# Fitting a nanobody to a helix and strand site on an ABM domain

How do you grip a surface that mixes greasy methionines with polar glutamines, acidic side chains and exposed backbone? Covering nonpolar groups generally pays, but every polar group buried along with them needs a partner to replace the water it loses. That is the problem posed by this site on an ABM domain-containing protein from Rhodobacterales.

Target: MSKHVAEIVTFKLADGVSPADFTALMQRTEGFVRAQDGFVTRQLSQSEDGSWTDYVVWKDMATAQKVAQEFMQQDFTPEVMAAIAPDSASMRHEEVLWQMAP

Starting nanobody: EVQLVESGGGLVQAGDSLRLSCTASGRTSDIAQMAWFRQAPGKEREFVSVIIWSTGRTDYADSVRGRFSISADSAKNTVYLQMNSLKPEDTAVYYCAVGRMYREPGTDIQRISIHWGQGTQVTVSS

In silico complex, binder last:
């Protein structure tokens, strides 16, 4: 079995975009993500300083990289990118070395 | 960085056509898509159309589907928006947007960026 990969996207919202509106917008991406072979889990969170994290776990690095490219080709993508402050988004991939669940 | 130059806006009558263009220059090697948005007075900016750079796939907001057509000349990093059968409710400032995804040099971090043009005014009188 290959090790899981964490995909960590951090960003800030564009001016005038409310957290509730952004959350609803990102929920439009659920079907795309859920349909991916190798999807494990996803969390969207906001810190007190206004930074957001979209945290996704994939079964392996190849899946994470494929899905990142395919995300840029979806109907919802222009609206998602427009809701994010310019030059604020970064994405990194990390090997999951330990994972705990109930 | 990336610069966007829009043109083609103007004042027209209902039923007329206009063609907008937008050329991206500077750092263009990682363009993923180019899109048009618009903002009418007192309203929020809304999606109009997108073209995916790698595939040429296009999509449209329902309010313009069948009337507007997006196309690209990828060799010139230019997109066009052909707007037919214009209506007064199409009156807005039209913005070109470009989405890029690239690896930050010297790191494993990918940057995702969107850049906006200054906008071009389209006014459709009845």
């Amino acid at each position: 079995m290959s090790k899981h990969v964490a995909e960590i996207v951090t960003f800030k919202l564009a001016d005038g975009v409310s957290p509730a509106d952004f959350t609803a917008l990102m929920q439009r991406t659920e079907g795309f993500v859920r349909a991916q072979d190798g999807f494990v889990t996803r969390q969207l969170s906001q810190s007190e300083d206004g930074s957001w994290t979209d945290y996704v776990v994939w079964k392996d690095m190849a899946t994470a990289q494929k899905v990142a490219q395919e995300f840029m080709q979806q109907d919802f993508t222009p609206e998602v990118m427009a809701a994010i402050a310019p030059d604020s988004a970064s994405m990194r991939h990390e090997e999951v070395l330990w994972q705990m669940a109930p | 960085e990336v610069q966007l130059v829009e043109s083609g806006g103007g004042l027209v009558q209902a039923g007329d056509s206009l063609r907008l263009s937008c050329t991206a220059s500077g750092r263009t090697s990682d363009i993923a898509q180019m899109a048009w948005f618009r903002q009418a007075p007192g309203k929020e900016r809304e999606f109009v159309s997108v073209i995916i750079w790698s595939t040429g796939r296009t999509d449209y907001a329902d309010s313009v589907r069948g009337r507007f057509s997006i196309s690209a000349d990828s060799a010139k990093n230019t997109v066009y928006l052909q707007m037919n059968s214009l209506k007064p409710e199409d009156t807005a400032v039209y913005y070109c947007a470009v989405g890029r995804m690239y690896r930050e040099p010297g790191t494993d971090i990918q940057r995702i960026s969107i850049h906006w043009g200054q906008g071009t005014q389209v006014t459709v009188s009845s």

All structures and outcomes here come from computation, with no experiment behind them. Numbering is sequential along each chain rather than Kabat or IMGT. Each mutant is built on and compared with the parent sequence, meaning the best design up to that point.

## T55I+D59E

In CDR2, T55 grazes target Q73, and D59 rests against the like-charged target D75. With T55I+D59E, the predicted grip loosens, so the parent stays.

Neither new residue holds a steady contact, and binder E1 ends up near another acid, target D87. Lost packing and added repulsion may both contribute.

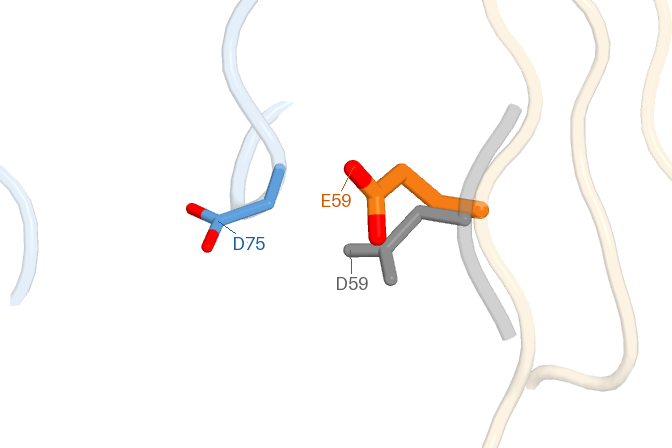
D59E beside target D75, with the old side chain gray, the new one orange and the target blue. Dashes in these pictures mark polar contacts in a single prediction; the description keeps to bonds found in a majority of the models.

## Q110Y+R111K

In CDR3, Q110 packs against target M91 and pairs with its backbone, while R111 lies against target S90. For Q110Y+R111K, we'd expect stronger binding, and this becomes the parent sequence.

The contact partners are unchanged. An aromatic ring plausibly covers methionine better than an amide does, though the two mutations aren't separated here.

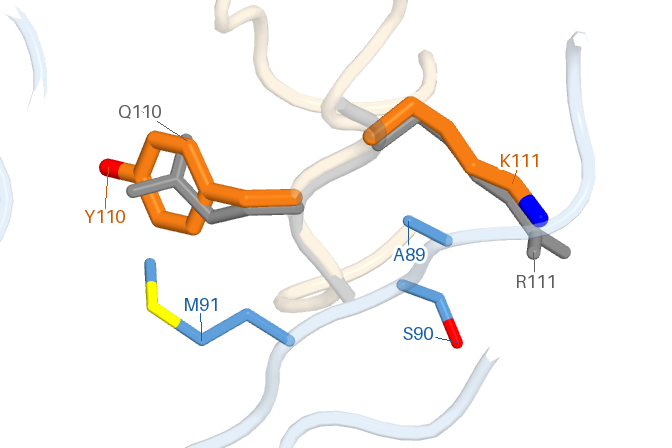
Q110Y+R111K with target A89, S90 and M91.

## S54G+Y110N

Binder S54 hydrogen-bonds to target Q73, and Y110 sits on target M91. Predicted affinity for S54G+Y110N is sharply down, and both mutations are dropped.

G54 has no steady contact, while N110 keeps the packing and backbone bond at M91. A small amide may cover the methionine poorly, and glycine may make CDR2 floppier.

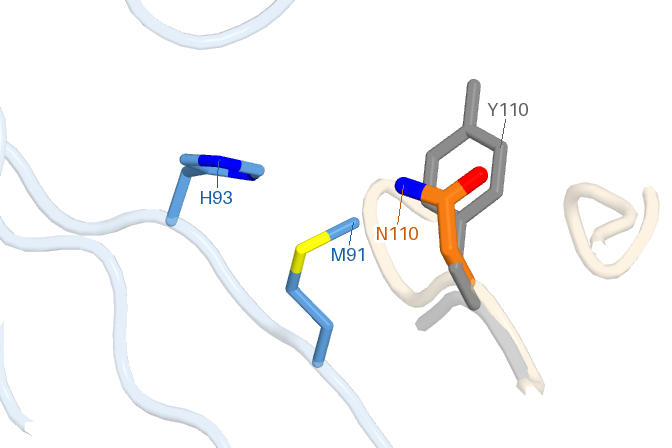
Y110N with target M91 and H93.

## A32S+K111R

CDR1 residue A32 touches target M72, and K111 touches target S90. A32S+K111R is predicted to be roughly neutral, so the parent stands.

S32 adds a hydrogen bond to the M72 backbone, perhaps only repaying the cost of desolvating its hydroxyl. R111 still contacts S90. That arginine returns without evident cost hints that tyrosine drove the earlier gain.

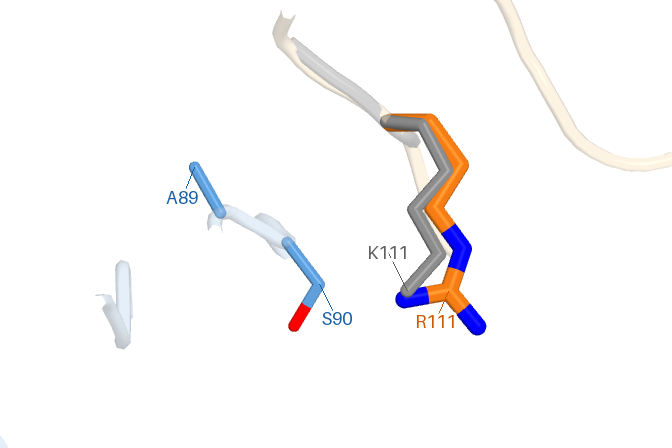
K111R with target A89 and S90.

## A32V+V50L

A32 lies on target M72, and V50 in CDR2 lies on target P78. Put simply, A32V+V50L should stick less tightly in the model, and it is set aside.

V32 still meets M72, but L50 contacts D75 instead of P78. Framework F47 loses target P78 and E79, and F37 trades A82 for E79. The longer leucine may disturb the fit around the proline.

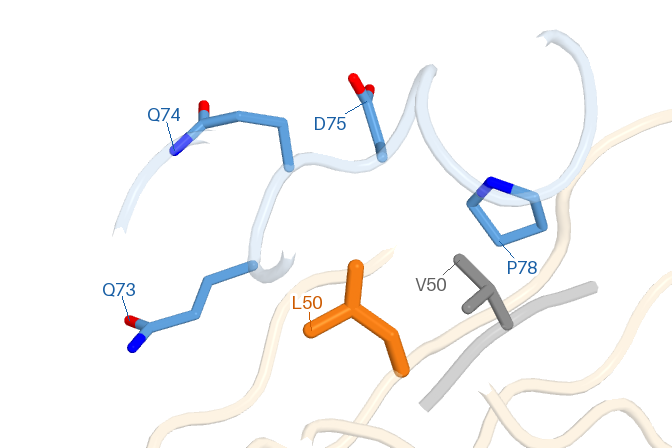
V50L with target Q73, Q74, D75 and P78.

## A32T+Y110W+S113R

A32 and Y110 contact target M72 and M91 respectively, while CDR3 residue S113 brushes target M81 and D87. The triple mutation leaves the modelled grip about as it was, and isn't kept.

T32 bonds to the M72 backbone, W110 preserves the M91 contacts, and R113 forms a salt bridge with D87. Meanwhile binder F47 loses P78 and M101 loses Q69. Gains and losses may cancel, and salt bridges near solvent often add little.

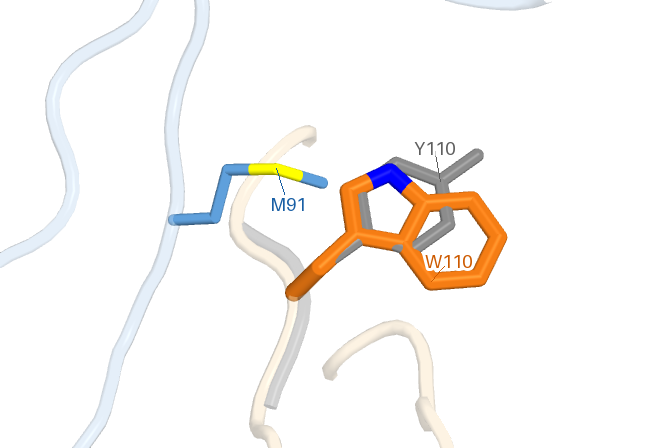
Y110W against target M91.

## S54R+D108E

S54 hydrogen-bonds to target Q73, whereas D108 in CDR3 hardly reaches target M91. We'd expect S54R+D108E to bind on par with the parent, which is retained.

R54 only skims Q73, and E108 remains peripheral. The serine's hydrogen bond therefore looks dispensable, and is unlikely to explain the S54G+Y110N drop by itself.

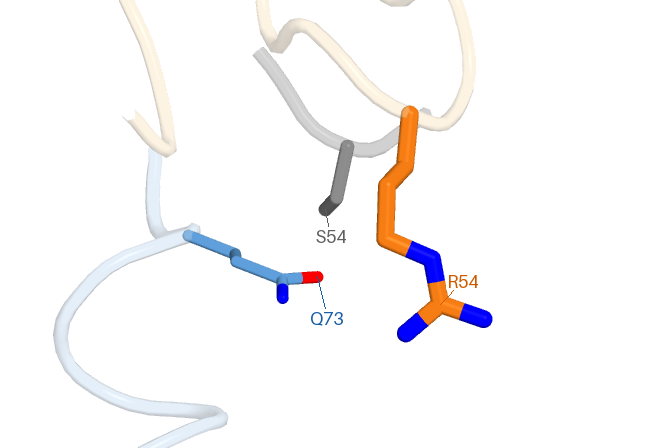
S54R beside target Q73.

## G99L+R100F+E104D

In CDR3, G99 and R100 make only glancing contact with target M72 and M81, and E104 has no steady partner. Computed affinity goes up with G99L+R100F+E104D, and all three are carried forward.

L99 packs against target T77, P78 and M81, while binder I112 picks up M72 and M81 and Q33 bonds to the Q74 backbone. F100 and D104 make little or no contact. Leucine filling a nonpolar gap is the likeliest explanation, although it isn't tested alone.

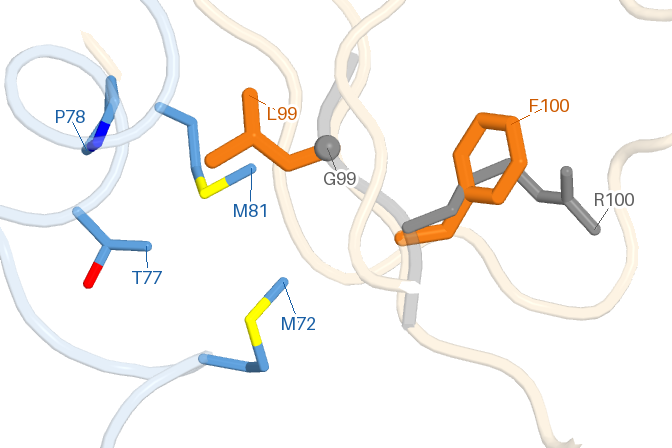
G99L+R100F with target M72, T77, P78 and M81.

## F100M+M101V+Y110W

F100 grazes target M72, M101 spans target A68, Q69 and M72, and Y110 covers target M91. This combination is predicted to be highly detrimental, and the parent stays.

M100 has no steady contact, and V101 reaches only M72. W110 holds M91, but binder K111 loses S90 and I112 loses its backbone bond to A89. Since tryptophan appeared in a neutral mutant earlier, I'd suspect the short, branched valine first.

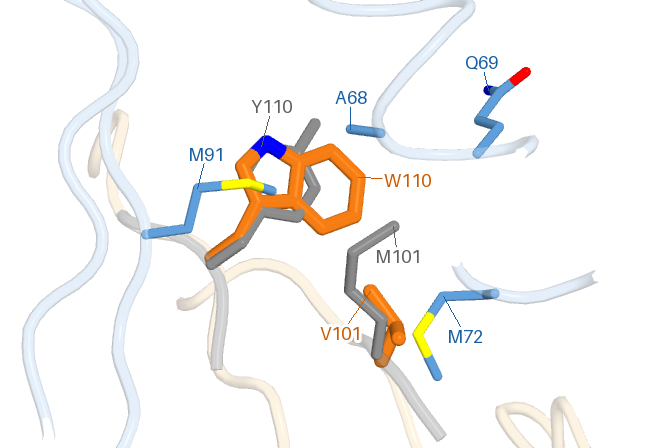
Y110W+M101V with target A68, Q69, M72 and M91.

## I52T+I112P

CDR2 residue I52 leans on target Q73. In CDR3, I112 contacts target M72 and M81 and bonds to the A89 backbone. In short, I52T+I112P is predicted to stick more tightly, and it becomes the parent.

T52 keeps the packing and adds a hydrogen bond to the Q73 backbone. Proline has no backbone NH to donate, and the A89 bond disappears, but its ring packs against M72, M81 and A89. Binder M101 also swaps Q69 for M91. A better polar match, a stiffer loop, or both could explain the gain.

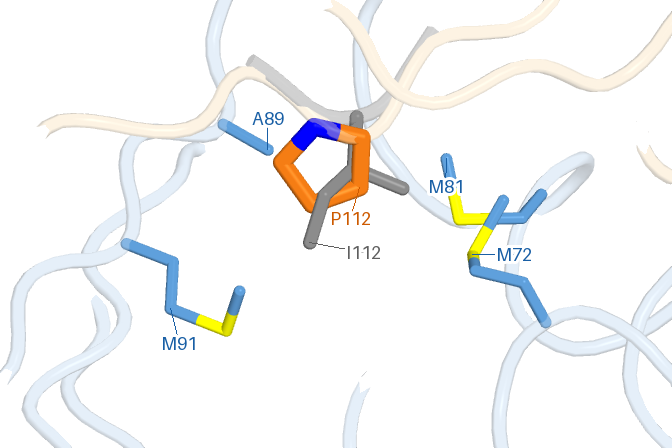
I112P among target M72, M81, A89 and M91.

## M101Y+Y110K

M101 now touches target A68, M72 and M91, and Y110 also holds M91. M101Y+Y110K weakens the predicted hold and is discarded.

Y101 bonds to the Q69 backbone and packs on Q69 and M72, but leaves A68 and M91. K110 scarcely reaches M91 and loses the backbone pairing, while P112 loses A89. The new hydrogen bond probably can't compensate for letting go of the strand.

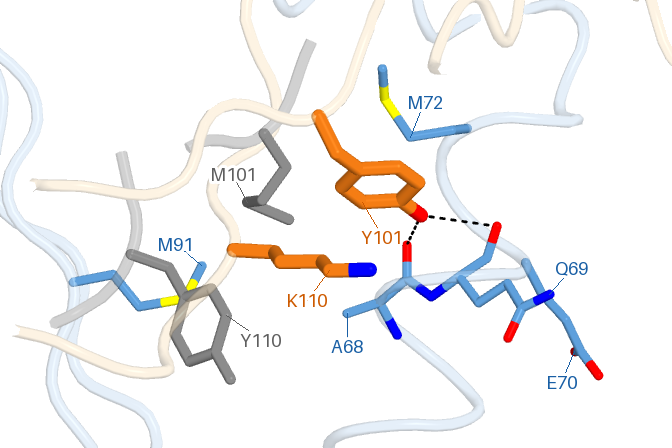
M101Y+Y110K with target A68, Q69, E70, M72 and M91.

## Q33Y+D59K+L99Q

CDR1 residue Q33 touches target Q73 and bonds to the Q74 backbone. D59 adjoins target D75, and L99 contacts target T77 and M81. We'd expect far weaker binding from Q33Y+D59K+L99Q, so the parent remains.

The model can't place this mutant reliably, so its contacts offer no explanation. Crowding at 33 or added polarity at 99 are guesses, and the charge reversal at 59 can't be judged separately.

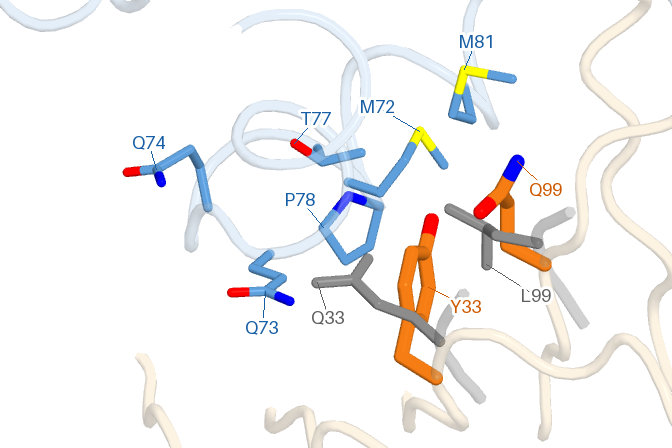
Q33Y+L99Q with target M72, Q73, Q74, T77, P78 and M81.

## R57K+D108Y

R57 in CDR2 forms a salt bridge with target D75, and D108 skims target M91, R92 and H93. Predicted affinity is essentially flat for R57K+D108Y, and neither mutation is adopted.

K57 preserves the bridge, suggesting that either positive side chain serves. Y108 reaches target M61 and Q65, but these outlying contacts bring no evident benefit.

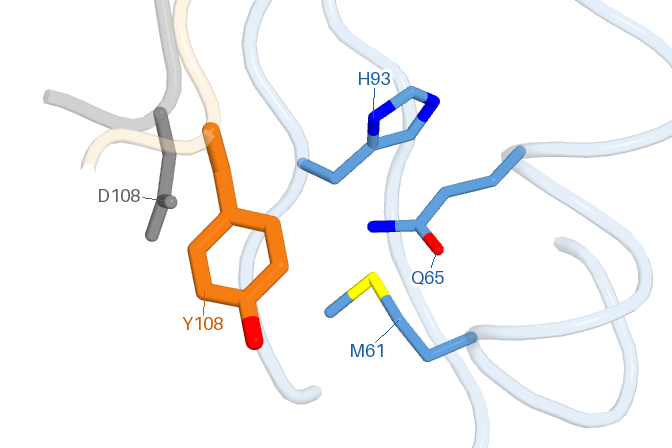
D108Y with target M61, Q65 and H93.

## Q33R+T52S+L99V

Q33 and T52 both touch target Q73, bonding to the backbones of Q74 and Q73 respectively. L99 meets target T77 and M81. Changing all three is predicted to harm binding badly, so the parent is kept.

R33 makes extensive contacts, including backbone bonds and a salt bridge with D75. However, S52 nearly lets go of Q73, V99 contacts M72 and P78 instead of T77 and M81, and F47 loses P78. The arginine's polar contacts apparently don't make up for poorer packing.

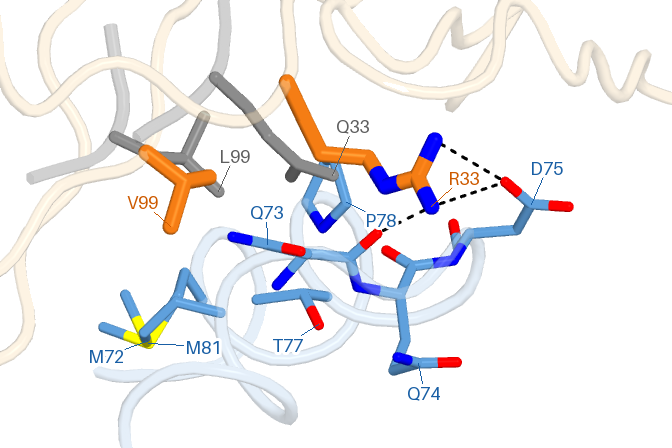
Q33R+L99V with target M72, Q73, Q74, D75, T77, P78 and M81.

## A35Y+F100Y

A35 in CDR1 sits against target P78, and F100 just brushes target M72. Put simply, the model expects A35Y+F100Y to stick much less tightly, and it isn't retained.

Y35 bonds to the M72 backbone, and Y100 has no steady contact. Binder A32 loses M72, Q33 loses its Q74 bond, F37 loses A82, and E44 approaches the like-charged target E79. A large ring in an alanine-sized space probably shifts the whole nanobody.

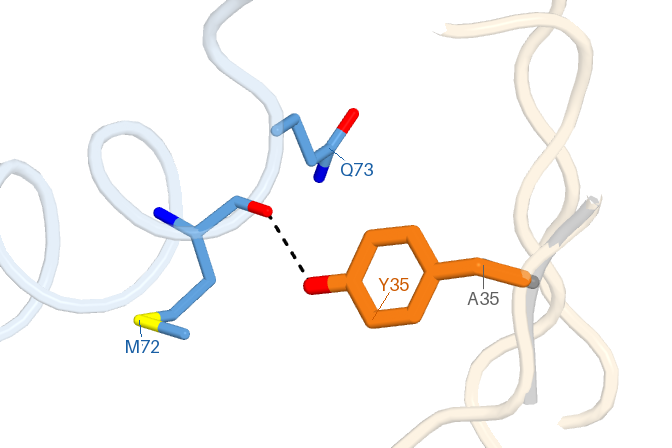
A35Y with target M72 and Q73, with the old binder laid onto the new pose.

## P112I+I114Y

In CDR3, P112 nestles against target M72, M81 and A89, and I114 touches M81. P112I+I114Y greatly loosens the computed grip, leaving the parent in place.

I112 restores the A89 backbone bond, and Y114 contacts P78, M81 and A82. Yet binder A32 loses M72, A35 loses P78 and L99 loses T77. Isoleucine at 112 was tolerated in earlier parents, so tyrosine's bulk may be displacing its neighbors, though losing proline could also contribute.

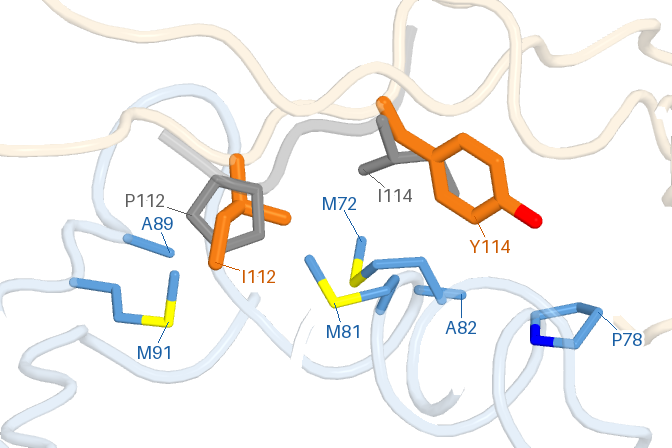
P112I+I114Y with target M72, P78, M81, A82, A89 and M91.

## What this target wants from a binder

The best design carries I52T+G99L+R100F+E104D+Q110Y+R111K+I112P. It has a confidently modelled interface and is predicted to bind far better than the starting nanobody.

Final nanobody: EVQLVESGGGLVQAGDSLRLSCTASGRTSDIAQMAWFRQAPGKEREFVSVITWSTGRTDYADSVRGRFSISADSAKNTVYLQMNSLKPEDTAVYYCAVLFMYRDPGTDIYKPSIHWGQGTQVTVSS

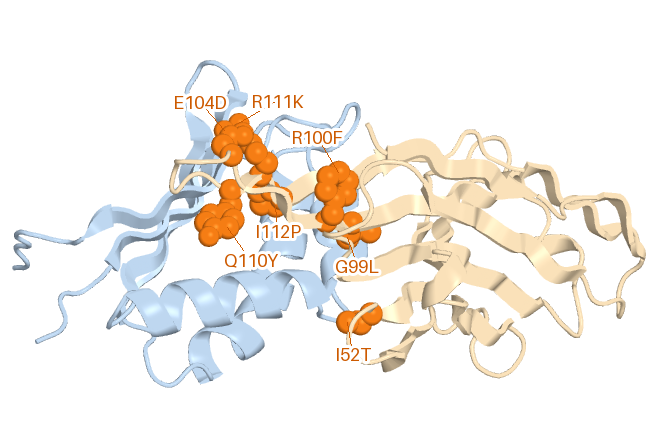
The final complex, with the target pale blue, the binder pale orange and side chains that differ from the start as orange spheres.

The predictions favor close nonpolar packing on target M72, M81 and M91. On the binder, that means leucine at 99, flexible methionine at 101, proline at 112, isoleucine at 114, and an aromatic at 110 that keeps the backbone pairing with M91. Around target P78 and A82, they favor keeping small A35 and V50 alongside framework F37, F47 and W116.

At the target's polar Q73 to D75 stretch, the preferred arrangement is binder Q33 and T52 bonding to backbone, with arginine or lysine at 57 facing D75. Binder positions 54, 108 and 111 appear more forgiving.

The predictions argue against extra bulk at 33, 35, 50 or 114, shorter side chains at 99 or 101, and asparagine or lysine at 110. Because the mutations come in groups, these are inferences about individual positions. Above all, avoid trading established packing for an extra hydrogen bond or salt bridge, since such trades repeatedly bring no predicted gain.